# Mutations in a minibinder against a phosphotyrosine protein phosphatase I domain-containing protein

The target was a phosphotyrosine protein phosphatase I domain-containing protein from unclassified Deltaproteobacteria.

Target sequence: MKKVIFLCLGNSCRSQMAEAFAKMYGKGIIEAYSAGARPAGYVHSHTVTVMNEVGVNLGGHTSKPIDRNFLEQMDWVVTMTRESRAVVSSLPSHIHCVHWDVDDPVFVFGKEERVLQAFRLTRDHIKKKVLALIEDIKQRD

Starting binder sequence: SNLSDPELSRKLMAFVRKNQHGRPIDIVAKEFLGLEFGLDPESEDAEREAKRILRRLMRLYYDAIAQ

Folding the sequences together gives this model.
């Protein structure tokens, strides 16, 4: 199995969604992890809500800091935040490093329904990215 | 507001201590933004300016808790 870690800013939304989808759709292929460059210390309540809508339970998920030594044990490091650039750029060359341009929905303004919709769009975008990554990993086997 | 980053950070952290109640920080910071800067966090009309301020507030928050 390939070890894959997903990094975002707070580890409260985007990387949590990615980890959860990778665990679900990459079973037997991916050993999935996540971390944050500036960990929030919680999983966002809107993240939990929108993932529950698609049957994904985030029970046991935590927001945690990036550990350089743990990154060095990964096969793939996927980042969605510029704040991790320095640590990611310093990793050994055998580690596959990928950047996903996925907007952080925590910065969306509006009534709750608009904000929740931004989280849903982020969820769906990340699901597509994770499914494509799983196929890329399979093809490299 | 023209508050310096240290002054704004102190006001933000005081607000967070009183008002967070286990909620995500972006929700609490949007409430603070509404009170301190007079920008309605439920309005889409000033979203670009409000986003810029929110990014500043979130950076100040994360810097404060990292100390």

All structures and effects on binding reported here came from computation, not experiment.

## 1. D26R and R55M

All told, the D26R/R55M variant was predicted to bind much more weakly than the starting design. Binder D26, in helix 2, had hydrogen-bonded to target H44 and rested against V106, while binder R55, in helix 3, had contacted target F107. The variant could not be placed reliably. A long, positive arginine may have been a poor substitute for the short aspartate, but neither mutation was tested alone.

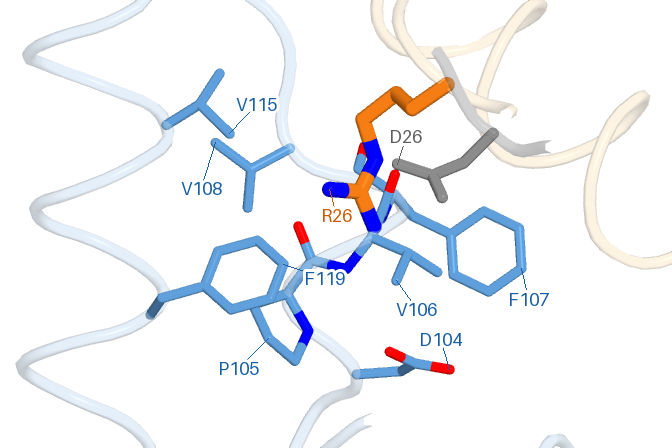
D26R overlaid on the earlier pose near target V106, F107 and V108, with the old side chain in gray, the new one in orange and target residues in blue. Only one of the repeated predictions is pictured each time, with dashes for its possible hydrogen bonds; the discussion ignores those that don't recur across predictions.

## 2. P24M, K30V and R55V

With P24M, K30V and R55V, the binder was expected to bind far less strongly than the starting design. Binder loop residue P24 had lain against target Y42 and H44, and binder R55 against target F107. In helix 2, binder K30 had touched target F109 and hydrogen-bonded to the backbone of V106 and V108. Valine's side chain cannot form those bonds, a possible cause, although no dependable pose emerged to show what changed.

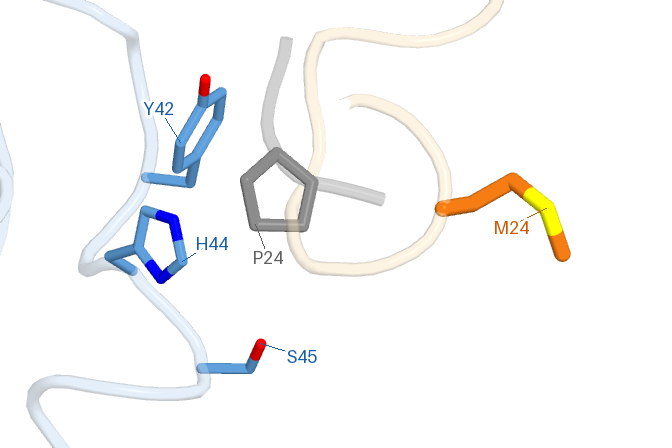
P24M superimposed on the earlier pose, beside target Y42, H44 and S45.

## 3. A50E

Predicted binding strength for the A50E variant was higher than for the starting design. In binder helix 3, glutamate contacted target F109 as alanine had. Binder A46 gained contact with F109, binder K30 lost it, and binder E47 lost its salt bridge to target R114. The longer side chain may have covered the aromatic ring better, though these mixed changes gave no clear explanation. A50E was carried forward.

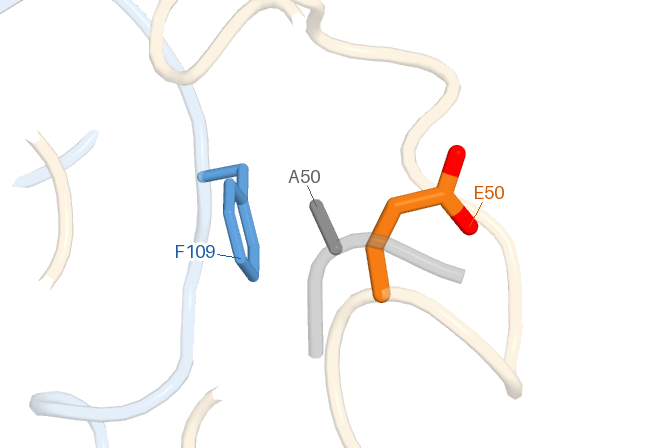
A50E beside target F109.

## 4. D26V

Under D26V, the modelled interface became much weaker than in the best design so far, the A50E variant. No reliable pose was found. Valine is close to aspartate in size but cannot reproduce its hydrogen bond to target H44. This single mutation suggested that a nonpolar group next to target V106 was not enough, and that the position needed aspartate's polar chemistry.

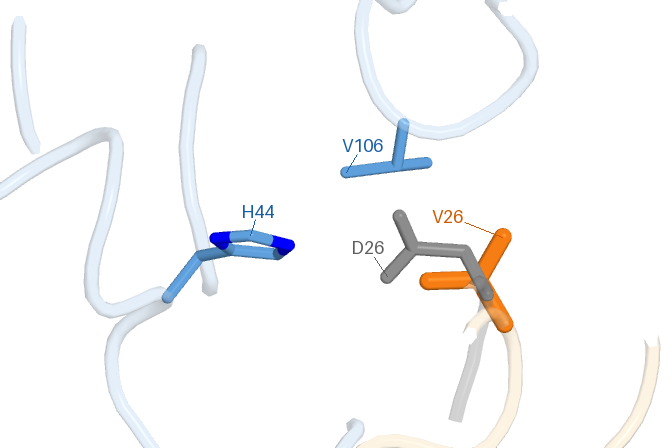
D26V with target H44 and V106.

## 5. D26F, K30Y and E44R

Overall, the D26F/K30Y/E44R variant was predicted to bind far more weakly than the best design so far. Its position on the target was uncertain. Bulky rings replaced the two binder side chains that had hydrogen-bonded to target H44, V106 and V108. Binder loop residue E44 had lain against target R114, where a second arginine might be repelled. Any of the three could have contributed.

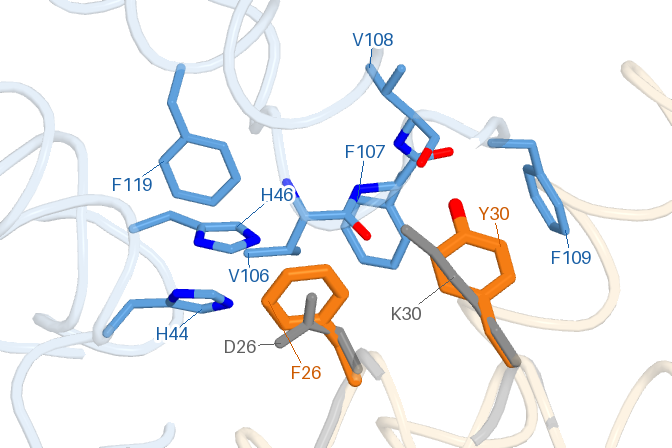
K30Y and D26F overlaid on the earlier pose, near target H44, V106, V108 and F109.

## 6. K51Y

Given K51Y, the binder was expected to bind about as strongly as the best design so far. Binder K51, in helix 3, had contacted target F109, and tyrosine reached both F107 and F109. The added aromatic contact brought no evident benefit, perhaps because lysine's hydrocarbon stem already served adequately. The mutation was not kept.

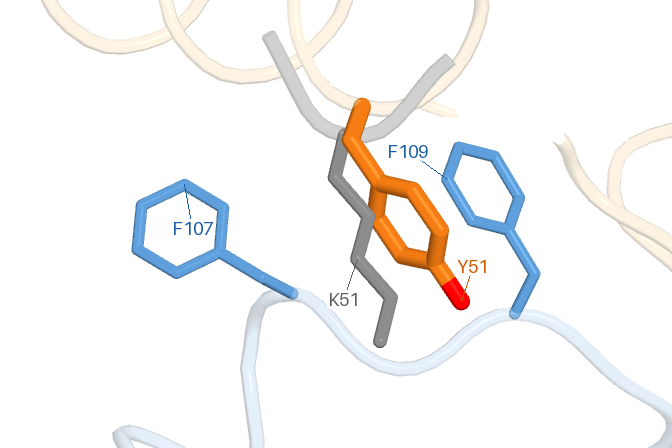
K51Y beside target F107 and F109.

## 7. I25M and K51A

Computed binding strength for the I25M/K51A variant was far lower than for the best design so far. In helix 2, binder M25 preserved isoleucine's backbone hydrogen bond to target Y42, but binder A51 only grazed target F109. Binder K30 also lost its bonds to the target backbone at V106 and V108, and binder L33 left F109. Shortening residue 51 may have loosened the packing around that ring, although an effect of I25M could not be excluded.

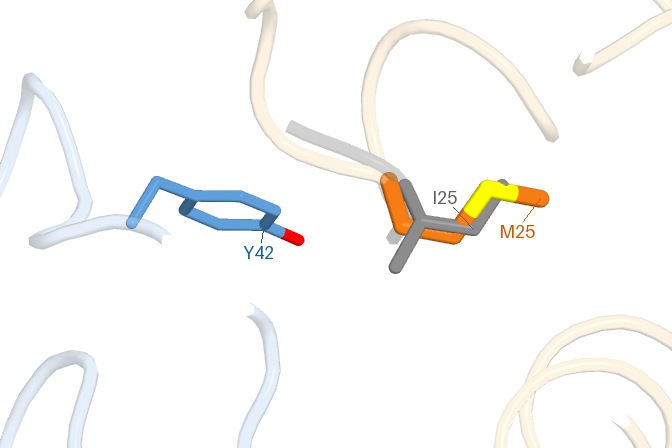
I25M next to target Y42.

## 8. P24S

Under P24S, the predicted interface became much weaker than in the best design so far. Serine still lay against target Y42 and H44, so the contacts did not explain the drop. Proline's ring may have stiffened the binder loop or offered a better nonpolar surface, with serine providing nothing in compensation.

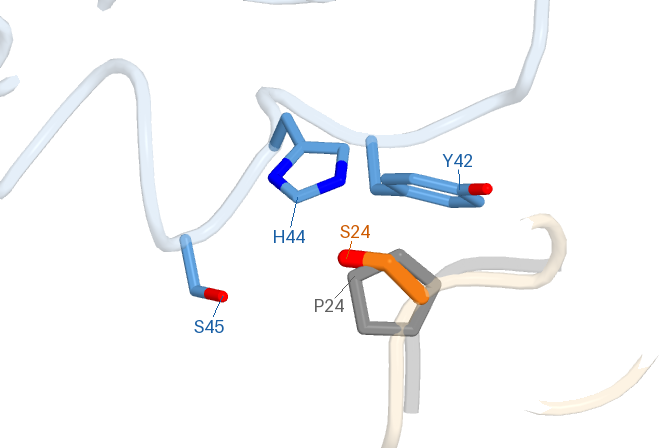
P24S with target Y42, H44 and S45.

## 9. D26S and D63E

All told, the D26S/D63E variant was computed to bind much more weakly than the best design so far. It had no well-defined pose. Serine is polar but shorter than aspartate and uncharged, and may have failed to hold target H44. In helix 3, binder D63 had formed a salt bridge with target R38, whose geometry a longer glutamate could have disturbed. The two effects were not separated.

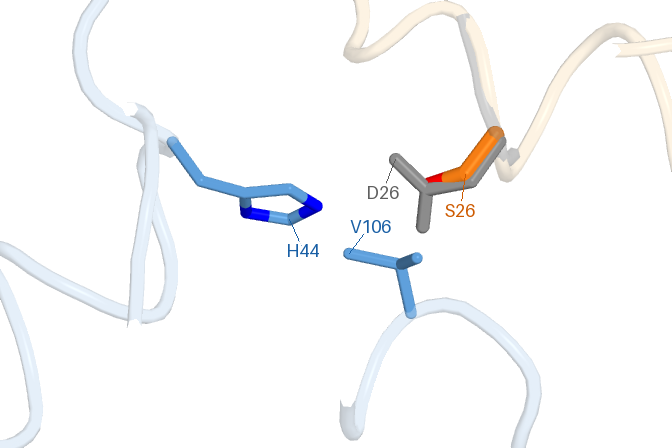
D26S superimposed on the earlier pose, near target H44 and V106.

## 10. L54I

When mutated by L54I, the binder was expected to bind far less strongly than the best design so far. Binder L54, in helix 3, had nestled against both target F107 and F109, whereas isoleucine contacted only F109. Since both side chains are nonpolar and equal in size, shape probably mattered: isoleucine branches closer to the backbone and apparently could not span both rings.

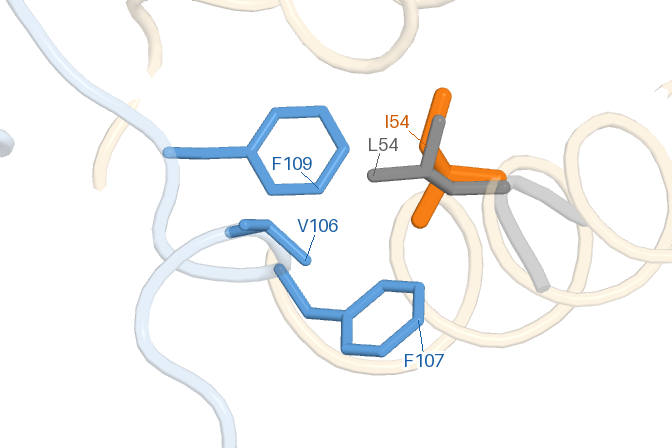
L54I with target V106, F107 and F109.

## 11. L54K

Predicted binding strength for the L54K variant fell far below that of the best design so far. The binder could no longer be positioned with confidence. Lysine introduced a charge where leucine had met target F107 and F109, and the cost of burying it against nonpolar rings was a plausible cause.

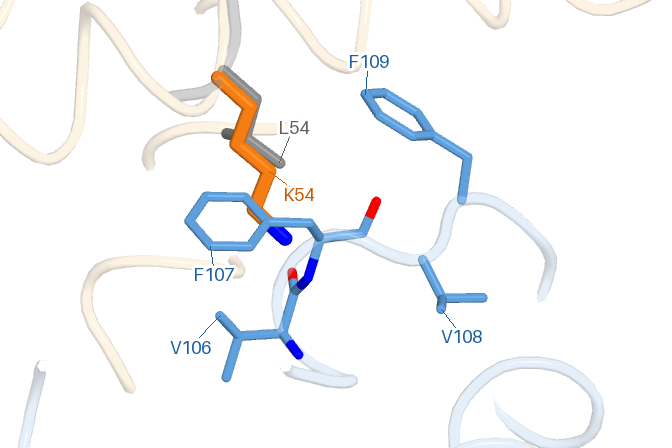
L54K overlaid on the earlier pose, near target F107 and F109.

## 12. E42G, E49R and D63E

Under E42G, E49R and D63E, the modelled interface became much weaker than in the best design so far. Binder loop residue 42 lost its contacts with target G110 and K111, and binder E63 did not retain the salt bridge to target R38. Binder residue 49, in helix 3, had no stable target contact in either form.

Binder P41 also lost its backbone hydrogen bond with target G110, binder E44 left target R114, and binder K30 replaced A46 in touching target F109. Glycine may have made the loop too flexible, but its share of the loss was not isolated.

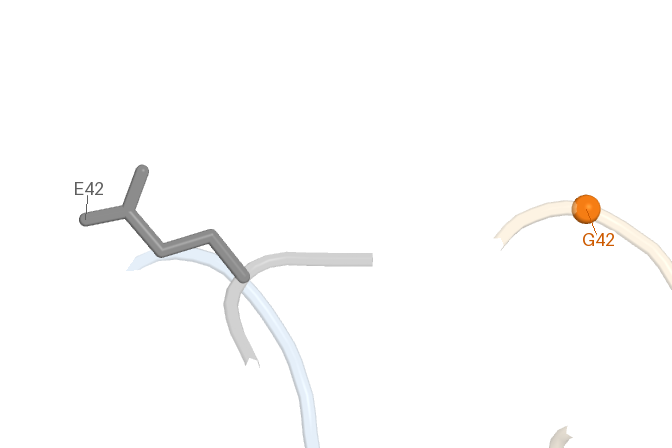
E42G with the old binder overlaid on the new pose and no target residue near enough to draw.

## 13. P24D and E50K

Taken together, P24D and E50K were predicted to give stronger binding than the best design so far. Binder D24 stayed against target Y42 and H44 and added hydrogen bonds to H44 and to the side chain and backbone of S45. These bonds, absent with serine, may have offset the removal of proline.

Binder K50 still contacted target F109 despite the charge reversal, suggesting that its stem mattered more than its charge. Binder K30 regained contact with F109 as binder A46 lost it, and binder K51 reached target F107. Both mutations were carried forward, with neither credited alone.

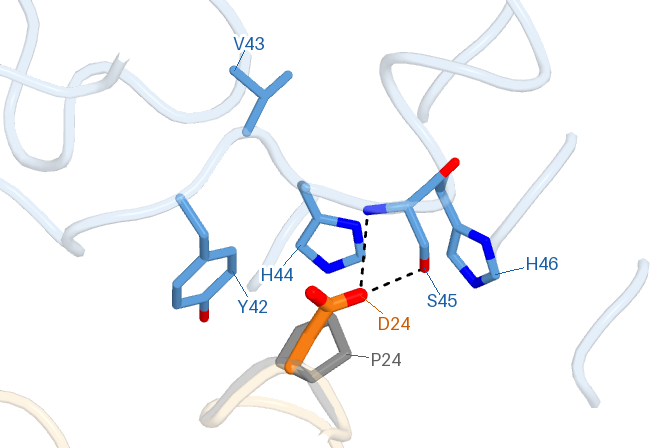
P24D beside target Y42, H44 and S45.

## 14. H21N

With H21N, the binder was expected to bind about as strongly as the best design so far, from round 13. Neither histidine nor asparagine at this binder loop position made lasting contact with the target, consistent with the neutral result. H21 was retained.

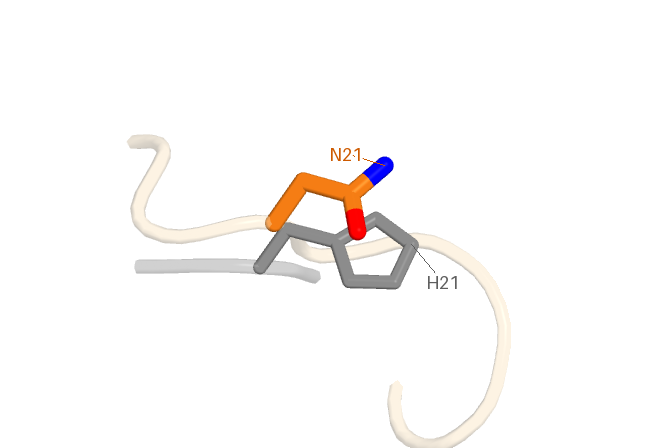
H21N, with no target residue close enough to show.

## 15. K18R, D24P and E42A

Computed binding strength for the K18R/D24P/E42A variant was higher than for the best design so far. Binder residue 18, in helix 1, made no steady contact before or after. The restored binder P24 gave up aspartate's hydrogen bonds but remained against target Y42 and H44. Binder A42 exchanged glutamate's packing and salt bridge with target K111 for a hydrogen bond between their backbones.

That backbone pairing and a stiffer loop at position 24 may have outweighed the lost polar contacts, although individual contributions were unresolved. All three mutations were carried forward.

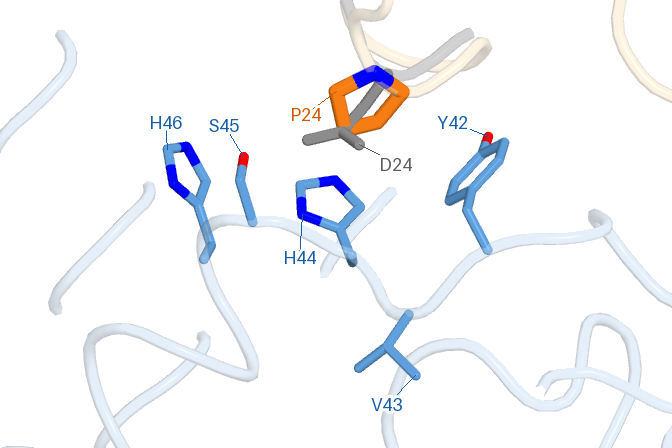
D24P beside target Y42, H44 and S45.

## 16. P41R, E47D and R59L

Under P41R, E47D and R59L, the predicted interface became much weaker than in the best design so far, from round 15. Binder R41 kept proline's contacts with target F109 and G110, but its loop neighbor A42 lost the backbone bond to target K111. In helix 3, the shorter binder D47 lacked the salt bridge that E47 had by then re-formed with target R114.

Binder L59 settled against target L9 and R38, where arginine had only brushed R38, and binder R55 gained a salt bridge to target E83. The losses around the loop may have outweighed these gains.

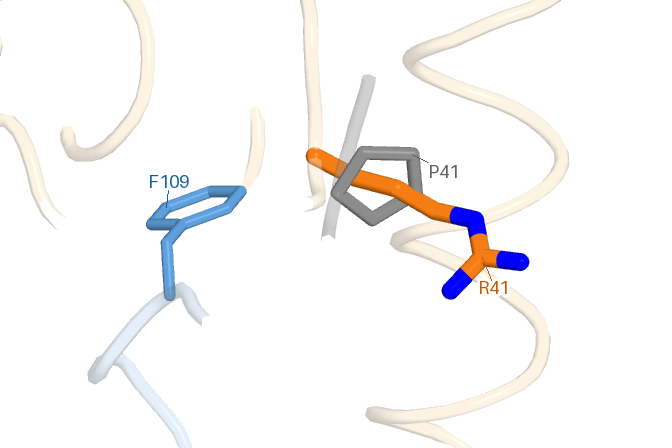
P41R next to target F109.

## 17. S43Q

Overall, the S43Q variant was predicted to bind about the same as the best design so far. Serine and glutamine at this binder loop position both made only glancing contact with target G110 and F109, so the extra length apparently found no partner. The mutation was not kept.

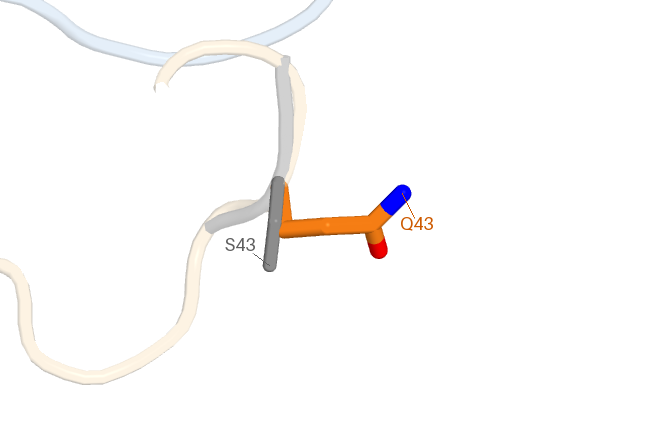
S43Q, with no target residue near enough to draw.

## 18. P24E, K50F and R59D

Carrying P24E, K50F and R59D, the binder was expected to bind far less strongly than the best design so far. Binder E24 added hydrogen bonds to target S45, binder F50 contacted target F107 as well as F109, and binder D59 formed a salt bridge with target R38.

However, the pose shifted. Binder K30 traded its bonds to the target backbone at V106 and V108 for bonding to G110, and binder P41 lost its backbone bond to G110. The new contacts apparently did not repay this disruption, which could not be assigned to one mutation.

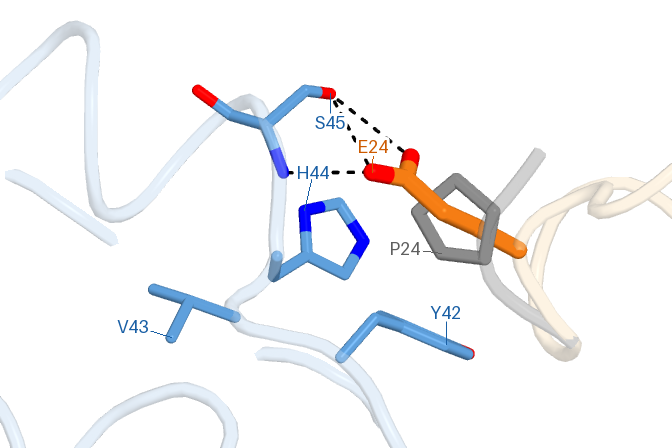
P24E with target Y42, H44 and S45.

## Final design and predicted preferences

The best design came from round 15. It differed from the start by K18R, E42A and A50K and was predicted to bind much more strongly, through a confidently modelled interface.

Final binder sequence: SNLSDPELSRKLMAFVRRNQHGRPIDIVAKEFLGLEFGLDPASEDAEREKKRILRRLMRLYYDAIAQ

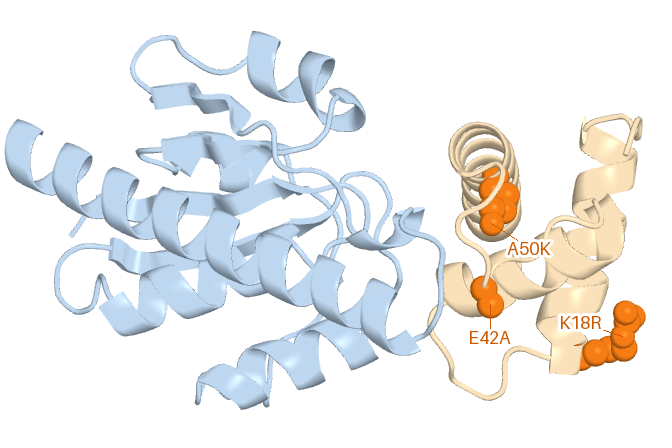
The final complex, with the target in pale blue, the binder in pale orange and the side chains changed by K18R, E42A and A50K as orange spheres.

The predictions favored nonpolar cover for target F107 and F109, supplied by binder L54, L33 and P41 and probably by the long stems of K30, K50, K51 and R55. Leucine was preferred at position 54, while position 51 tolerated tyrosine. Beside target Y42 and H44, the favored binders had aspartate at 26 and proline at 24, where a hydrogen-bonding aspartate also appeared workable. They kept lysine at 30 and proline at 41 bonded to the target backbone, joined in the best design by alanine at 42. Binder E44 and E47 paired with target R114, and binder D63 with target R38.

The predictions disfavored every tested replacement of binder D26, isoleucine or lysine at 54, and serine at 24. Evidence from combined mutations also argued against replacing K30, placing glycine at 42 or alanine at 51, and changing the length of the acids at 47 and 63. Added side-chain contacts were not favored when they came at the expense of hydrogen bonds to the target backbone from V106 to K111.